Q: What surface of the target does the binder cover?

A: The target is a Tubby C-terminal domain-containing protein from Bacillaceae, and the modelled site spans several strands and neighbouring loops. Structures and outcomes alike are computed, with nothing measured in a lab.

Q: Here is the target: MSFDFFYDVPTRITSNVEIDILNKDRKVEYQIQKYHRNIWQKLLALHFTTWFINVSLKDMNETKLEVAEDIGVAKRKWKLNGLSELQGVILTDTSKFKMSEKKLEFSYQGKQYLISKQTSSKQTSFYEGTDLIVVMEENSKTPPRTNYITLEKESCLPIPTILTMLHLFEIGV

And the starting binder, a nanobody: QLQLVESGGGLVQAGGSMRLSCAASRNIRGYVVGWHRQAPGKQRELVAKIIARFTEYADSVKGRFTISRDNTKNTVYLQMNSLKVEDTAVYYCAAKNIPEDEEYWGQGTQVTVSS

This is the structural model for those sequences.
């Protein structure tokens, strides 16, 4: 019982296939998917595989609970556009040297949030202010792999939003 | 502000065991805490680190060293087993809260492994 959610990352992380997110009882609780908004995004993404990464998460009733849409032009940014109270929040890739460290940051209700991973590490850390709220651990540095997600502390962020941002960080940052 | 005090170092024979302690002056639950070591004439290197319950180790110590924490005592431990002469170094405890980008270091404790 050392994790709250887990999911398998397919060998091709650029795939638009739906990915099941399972809870600790090994029941599928959510499904998460990368998508392109139109055919032109899809065609350009064949050559620039990290471009136009949008992520949606739905429950088992097919309700889209959270959506992160790529809005970056010069800087990589995403806008949350799901059912959560975080609708309109902007996530910004603030990584300086991606060979060493990846970072995704946003502000919500006066608090600063940071998702961070050292490139050599198997661990992704999610902070609310200075408090560690989530850890995601991969079992391998390369796909195929399993990501294990542990909620370390209560947060005002909804779980679907947390999961969406973690997967966005995995495939788009 | 955050003070780290190492203890537990000393002289030990090769093949022996030793436990280092790093006591923090306040709660370090959200911190990445690590043990680093520096042998004479060498650069300081990361030995082990811990965040929450998740641990990572340098290849040179994997399987021999174990990092652990006791949040009720604000203390991080390094259990060192099967010690080798090349483990001789000053061992430093470091703690960092990533959002603040502030890193705190202890004074170091000497570990000497004799053959």
């Amino acid at each position: 019982m050392s994790f709250d959610f887990f999911y398998d990352v397919p060998t091709r992380i650029t795939s638009n296939v739906e990915i099941d997110i399972l809870n600790k009882d090994r029941k599928v609780e959510y499904q998460i998917q990368k998508y392109h908004r139109n055919i032109w995004q899809k065609l350009l993404a064949l050559h620039f595989t990290t471009w136009f990464i949008n992520v949606s998460l739905k429950d088992m009733n097919e309700t889209k609970l959270e959506v992160a849409e790529d809005i970056g032009v010069a800087k990589r940014k995403w806008k949350l556009n799901g059912l959560s109270e975080l609708q309109g929040v902007i996530l910004t890739d603030t990584s300086k040297f991606k060979m060493s460290e990846k970072k995704l940051e946003f502000s919500y209700q006066g608090k600063q949030y940071l998702i961070s991973k050292q490139t050599s590490s198997k661990q992704t850390s999610f902070y609310e202010g200075t408090d560690l709220i989530v850890v995601m651990e991969e079992n391998s540095k390369t796909p195929p792999r399993t990501n294990y997600i542990t909620l370390e502390k209560e947060s005002c962020l909804p779980i679907p939003t947390i999961l969406t941002m973690l997967h966005l960080f995995e495939i788009g940052v | 502000q955050l003070q780290l005090v190492e203890s537990g170092g000393g002289l030990v024979q090769a093949g022996g065991s030793m436990r280092l302690s790093c006591a923090a002056s306040r709660n370090i639950r959200g911190y990445v805490v690590g043990w680093h070591r520096q042998a004479p004439g060498k650069q300081r290197e990361l030995v082990a680190k811990i965040i929450a319950r998740f641990t990572e180790y340098a290849d040179s110590v994997k399987g021999r060293f174990t990092i652990s924490r006791d949040n009720t005592k604000n203390t991080v431990y390094l259990q060192m087993n099967s010690l080798k002469v090349e483990d001789t170094a000053v061992y430093y405890c470091a703690a960092k809260n990533i959002p603040e980008d502030e890193e705190y270091w202890g004074q170091g404790t000497q570990v000497t492994v004799s053959s």

The first candidate changes the binder's E to Y at position 56 in CDR2, plus N to V at position 97 and E to Q at position 100 in CDR3. What happens?

A: The start has no reliable pose, so its contacts are unknown. Predicted binding is weaker, and the start remains the current lead.

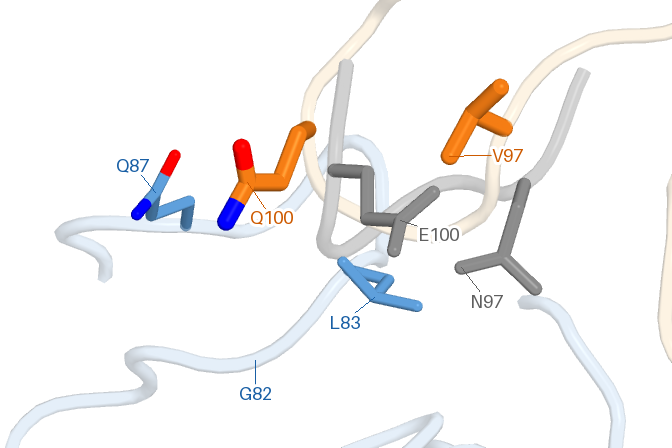
N to V at position 97 and E to Q at position 100 (old side chains gray, new orange), with target G82, L83 and Q87 in blue. These views use one predicted model apiece and draw its polar contacts as dashes; some don't hold up in repeat predictions, and the text doesn't count them.

Q: What about G to H at position 30, T to Y at position 55 and P to E at position 99?

A: These span all three CDRs. Together they are predicted to diminish binding, with no trustworthy pose to explain why.

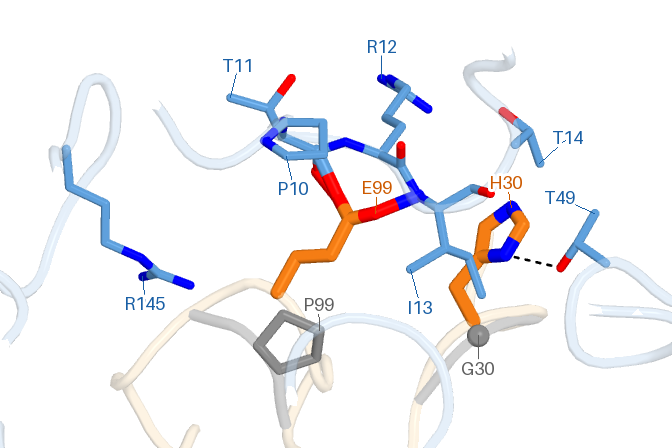
P to E at position 99 and G to H at position 30, with target residues including R12, I13 and R145.

Q: And A to M at position 52?

A: This CDR2 edit is predicted to be harmful. The binder's placement stays uncertain.

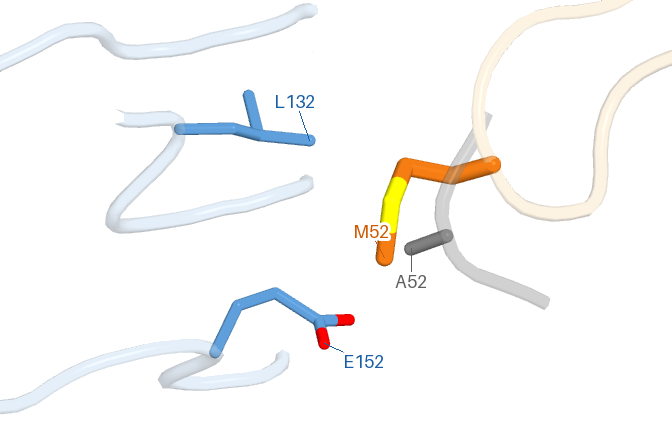
A to M at position 52, with target L132 and E152.

Q: E to N at position 56?

A: This removes a charge from CDR2. The candidate is expected to be a weaker binder, again without dependable contacts to interpret.

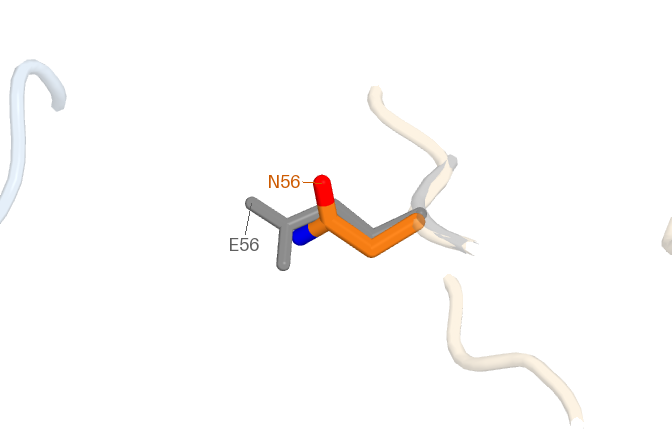
E to N at position 56, with no target residue close enough to draw.

Q: R to N at position 53, F to S at position 54 and P to Q at position 99?

A: CDR2 loses a charge and an aromatic ring, and CDR3 a proline. Predicted binding is weaker, and no single edit can be blamed.

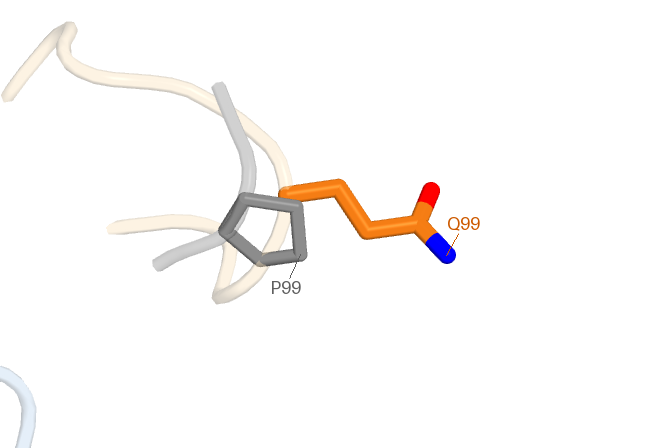
P to Q at position 99, with no target residue within drawing range.

Q: G to N at position 30?

A: This CDR1 glycine has no assignable contacts. The edit is predicted to boost binding greatly, and the candidate becomes the current lead. In a now well-defined pose, N30 rests against target T130 and D131, hydrogen bonding to D131 and the L132 backbone. Its short amide can both donate and accept hydrogen bonds, which probably anchors the loop.

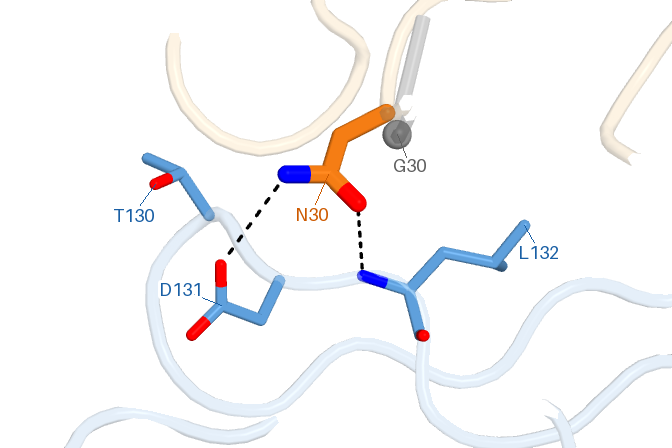
G to N at position 30, with target T130, D131 and L132.

Q: With N30 carried forward, what does P to L at position 99 do?

A: The proline lies against target Y127, G129 and T130. Predicted binding is far weaker with leucine, and the pose becomes uncertain. The compact ring may both fit this patch and shape CDR3.

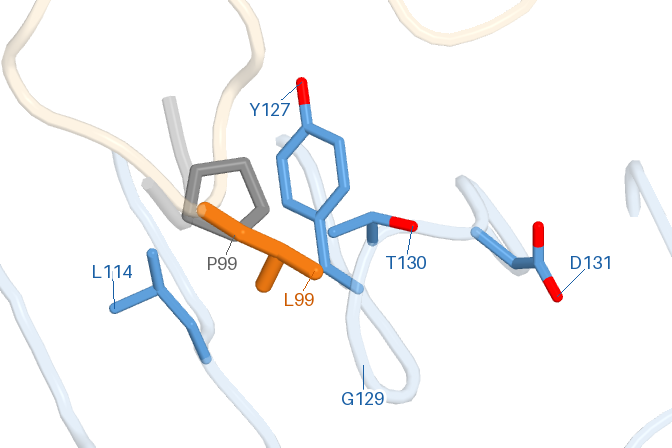
P to L at position 99, overlaid on the earlier pose near target Y127, G129 and T130.

Q: E to K at position 56?

A: In the current lead, E56 touches target S121 and Q123 and hydrogen bonds to S121 and the K122 backbone. The edit is predicted to be very harmful. No reliable pose remains, plausibly because lysine cannot accept hydrogen bonds as a carboxylate does.

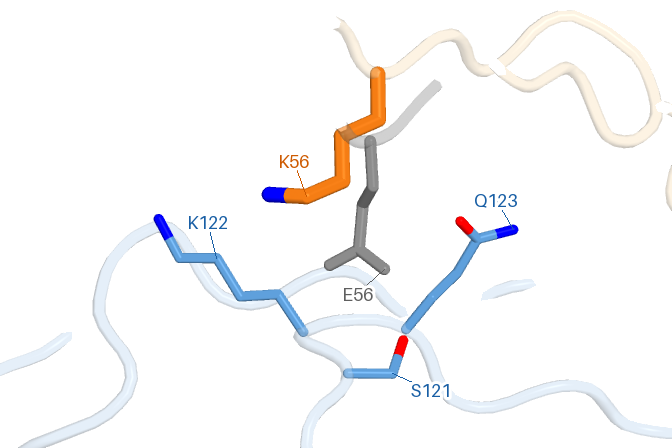
E to K at position 56, with target S121, K122 and Q123.

Q: R to E at position 53?

A: The arginine only grazes target T150 and E152. This candidate is expected to be a much weaker binder, and its placement is unresolved. Repulsion between the new glutamate and target E152 is a possible cause.

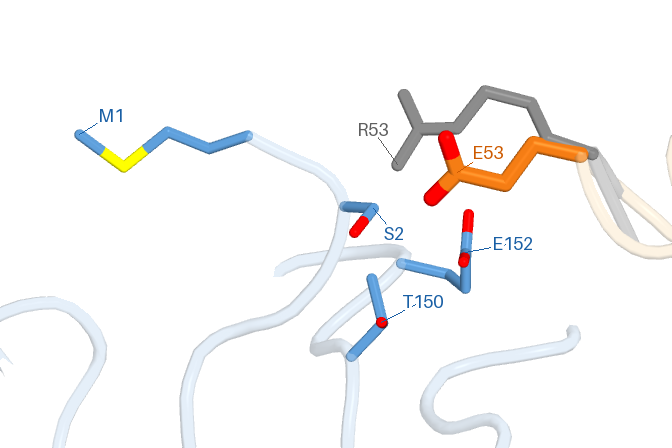
R to E at position 53, overlaid on the earlier pose near target S2, T150 and E152.

Q: E to L at position 100?

A: The glutamate sits against target T130. Predicted binding is stronger, so L100 joins the current lead. Leucine touches the same residue, leaving the gain unexplained by contacts alone. It may suit the threonine's methyl group better, or avoid the cost of partly burying a charge.

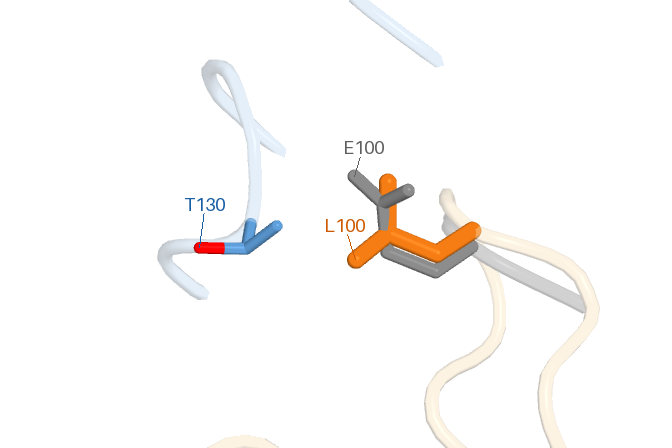
E to L at position 100, with target T130.

Q: P to A at position 99?

A: Here the proline contacts target Y127 and T130. Alanine is predicted to diminish binding sharply, leaving no dependable pose. Since both a smaller and a larger side chain fare poorly, proline's ring and backbone constraint probably matter more than hydrophobicity alone.

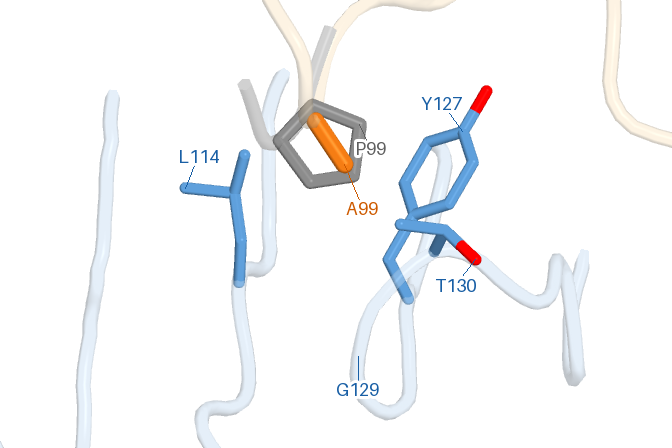
P to A at position 99, with target L114, Y127, G129 and T130.

Q: How about R to K at position 53, T to P at position 55 and N to L at position 97?

A: In the current lead, R53 forms a salt bridge with target E152, leans on S2 and hydrogen bonds to S2 and T150. The backbone of T55 hydrogen bonds to target Q123, while N97 just brushes target T130.

Predicted binding is far stronger, and all three edits are carried forward. K53 keeps only the salt bridge, P55 retains the backbone bond, and L97 settles against target T130. New hydrogen bonds also run from the backbones of N30 and F54 to target Y127 and Q123, respectively. Proline may stiffen CDR2 while leucine improves packing, but their contributions and lysine's cannot be separated.

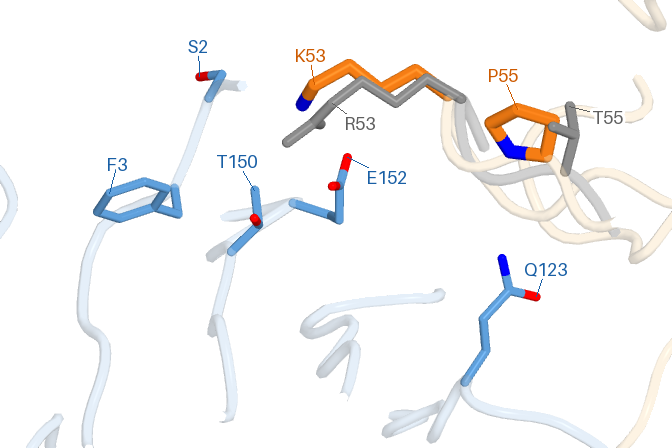
R to K at position 53 and T to P at position 55, with target S2, Q123, T150 and E152.

Q: A to N at position 52?

A: The alanine rests against target E152. The edit is predicted to be harmful, although N52 hydrogen bonds to that glutamate and binder F54 gains contact with it. Methionine also fares worse in the starting design, so a small side chain may be preferred. A new hydrogen bond need not repay the cost of stripping water from polar groups.

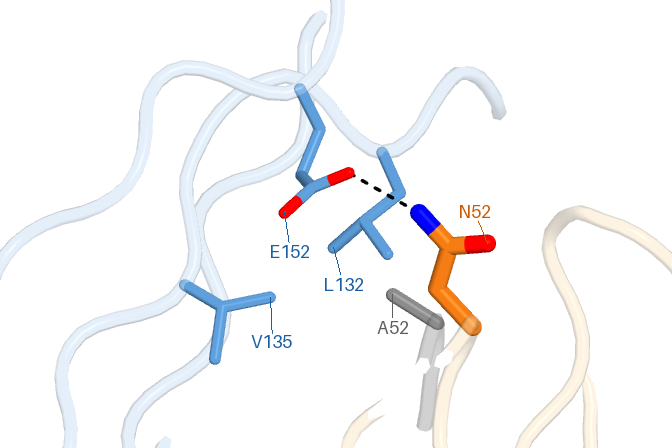
A to N at position 52, with target L132, V135 and E152.

Q: N to I at position 30?

A: N30 nestles against target T130 and D131, hydrogen bonding to D131, the T130 and L132 backbones and, through its own backbone, Y127. The candidate is expected to be a far weaker binder. I30 merely skims target T130. Binder R29 also loses its bonds to the target's L132 and E152 backbones, and binder A52 parts from E152. Isoleucine's side chain cannot hydrogen bond, which likely loosens the surrounding network.

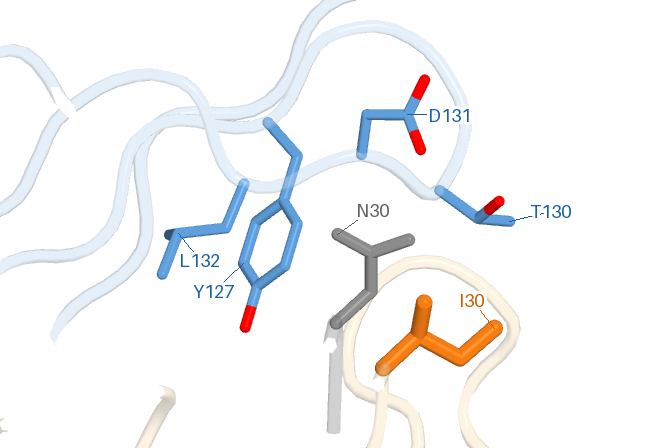
N to I at position 30, with target Y127, T130, D131 and L132.

Q: R to Y at position 29, I to H at position 51 and F to N at position 54?

A: In CDR1, R29 bonds to the target's L132 and E152 backbones and touches K153. In CDR2, I51 lies against target Q123, L132 and V135, while F54 covers target V135, E137 and T150 and makes a backbone bond to Q123.

Together the edits are predicted to diminish binding greatly. Each new residue hydrogen bonds to the target: Y29 to E152, H51 to Q123, S125 and Y127, and N54 to Q123 and E137. However, none packs against target L132 or V135. Lost nonpolar contact may outweigh the new bonds, though no edit is isolated.

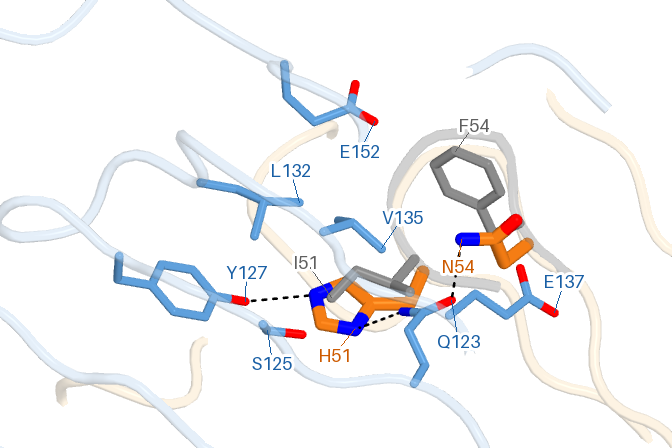
F to N at position 54 and I to H at position 51, with target residues including Q123, L132, V135 and E137.

Q: Which candidate is best overall?

A: The one carrying N30, K53, P55, L97 and L100. Its modelled interface is confident, and its predicted binding is far stronger than the start's.

Its sequence is: QLQLVESGGGLVQAGGSMRLSCAASRNIRNYVVGWHRQAPGKQRELVAKIIAKFPEYADSVKGRFTISRDNTKNTVYLQMNSLKVEDTAVYYCAAKLIPLDEEYWGQGTQVTVSS

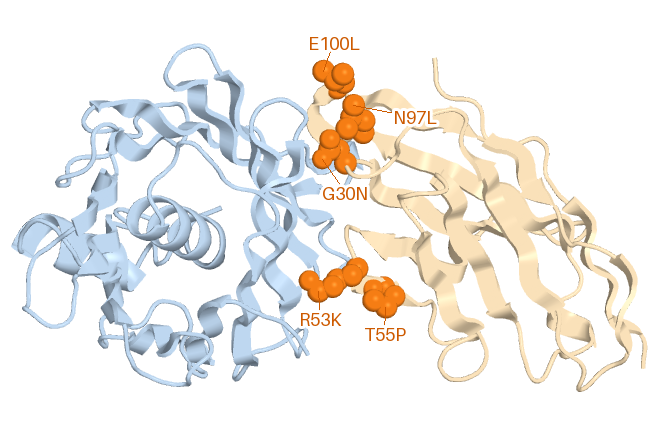
The final complex, with the target pale blue, the binder pale orange and side chains that differ from the start as orange spheres.

Q: What does this target want from a binder?

A: The predictions most clearly favor asparagine at position 30, bonding to the target's T130 to L132 stretch; proline at 99, against target Y127; and glutamate at 56, bonding to target S121 and K122. They also prefer leucine over glutamate at 100, beside target T130, and a small residue at 52 and a positive one at 53, near target E152.

Less certainly, because the edits come in groups, they favor R29, P55 and L97 in the binder, with hydrophobic I51 and F54 covering target V135. They argue against reversing the charge at 53 or 56, replacing the proline at 99, putting a hydrophobic side chain at 30, or trading nonpolar packing for extra hydrogen bonds.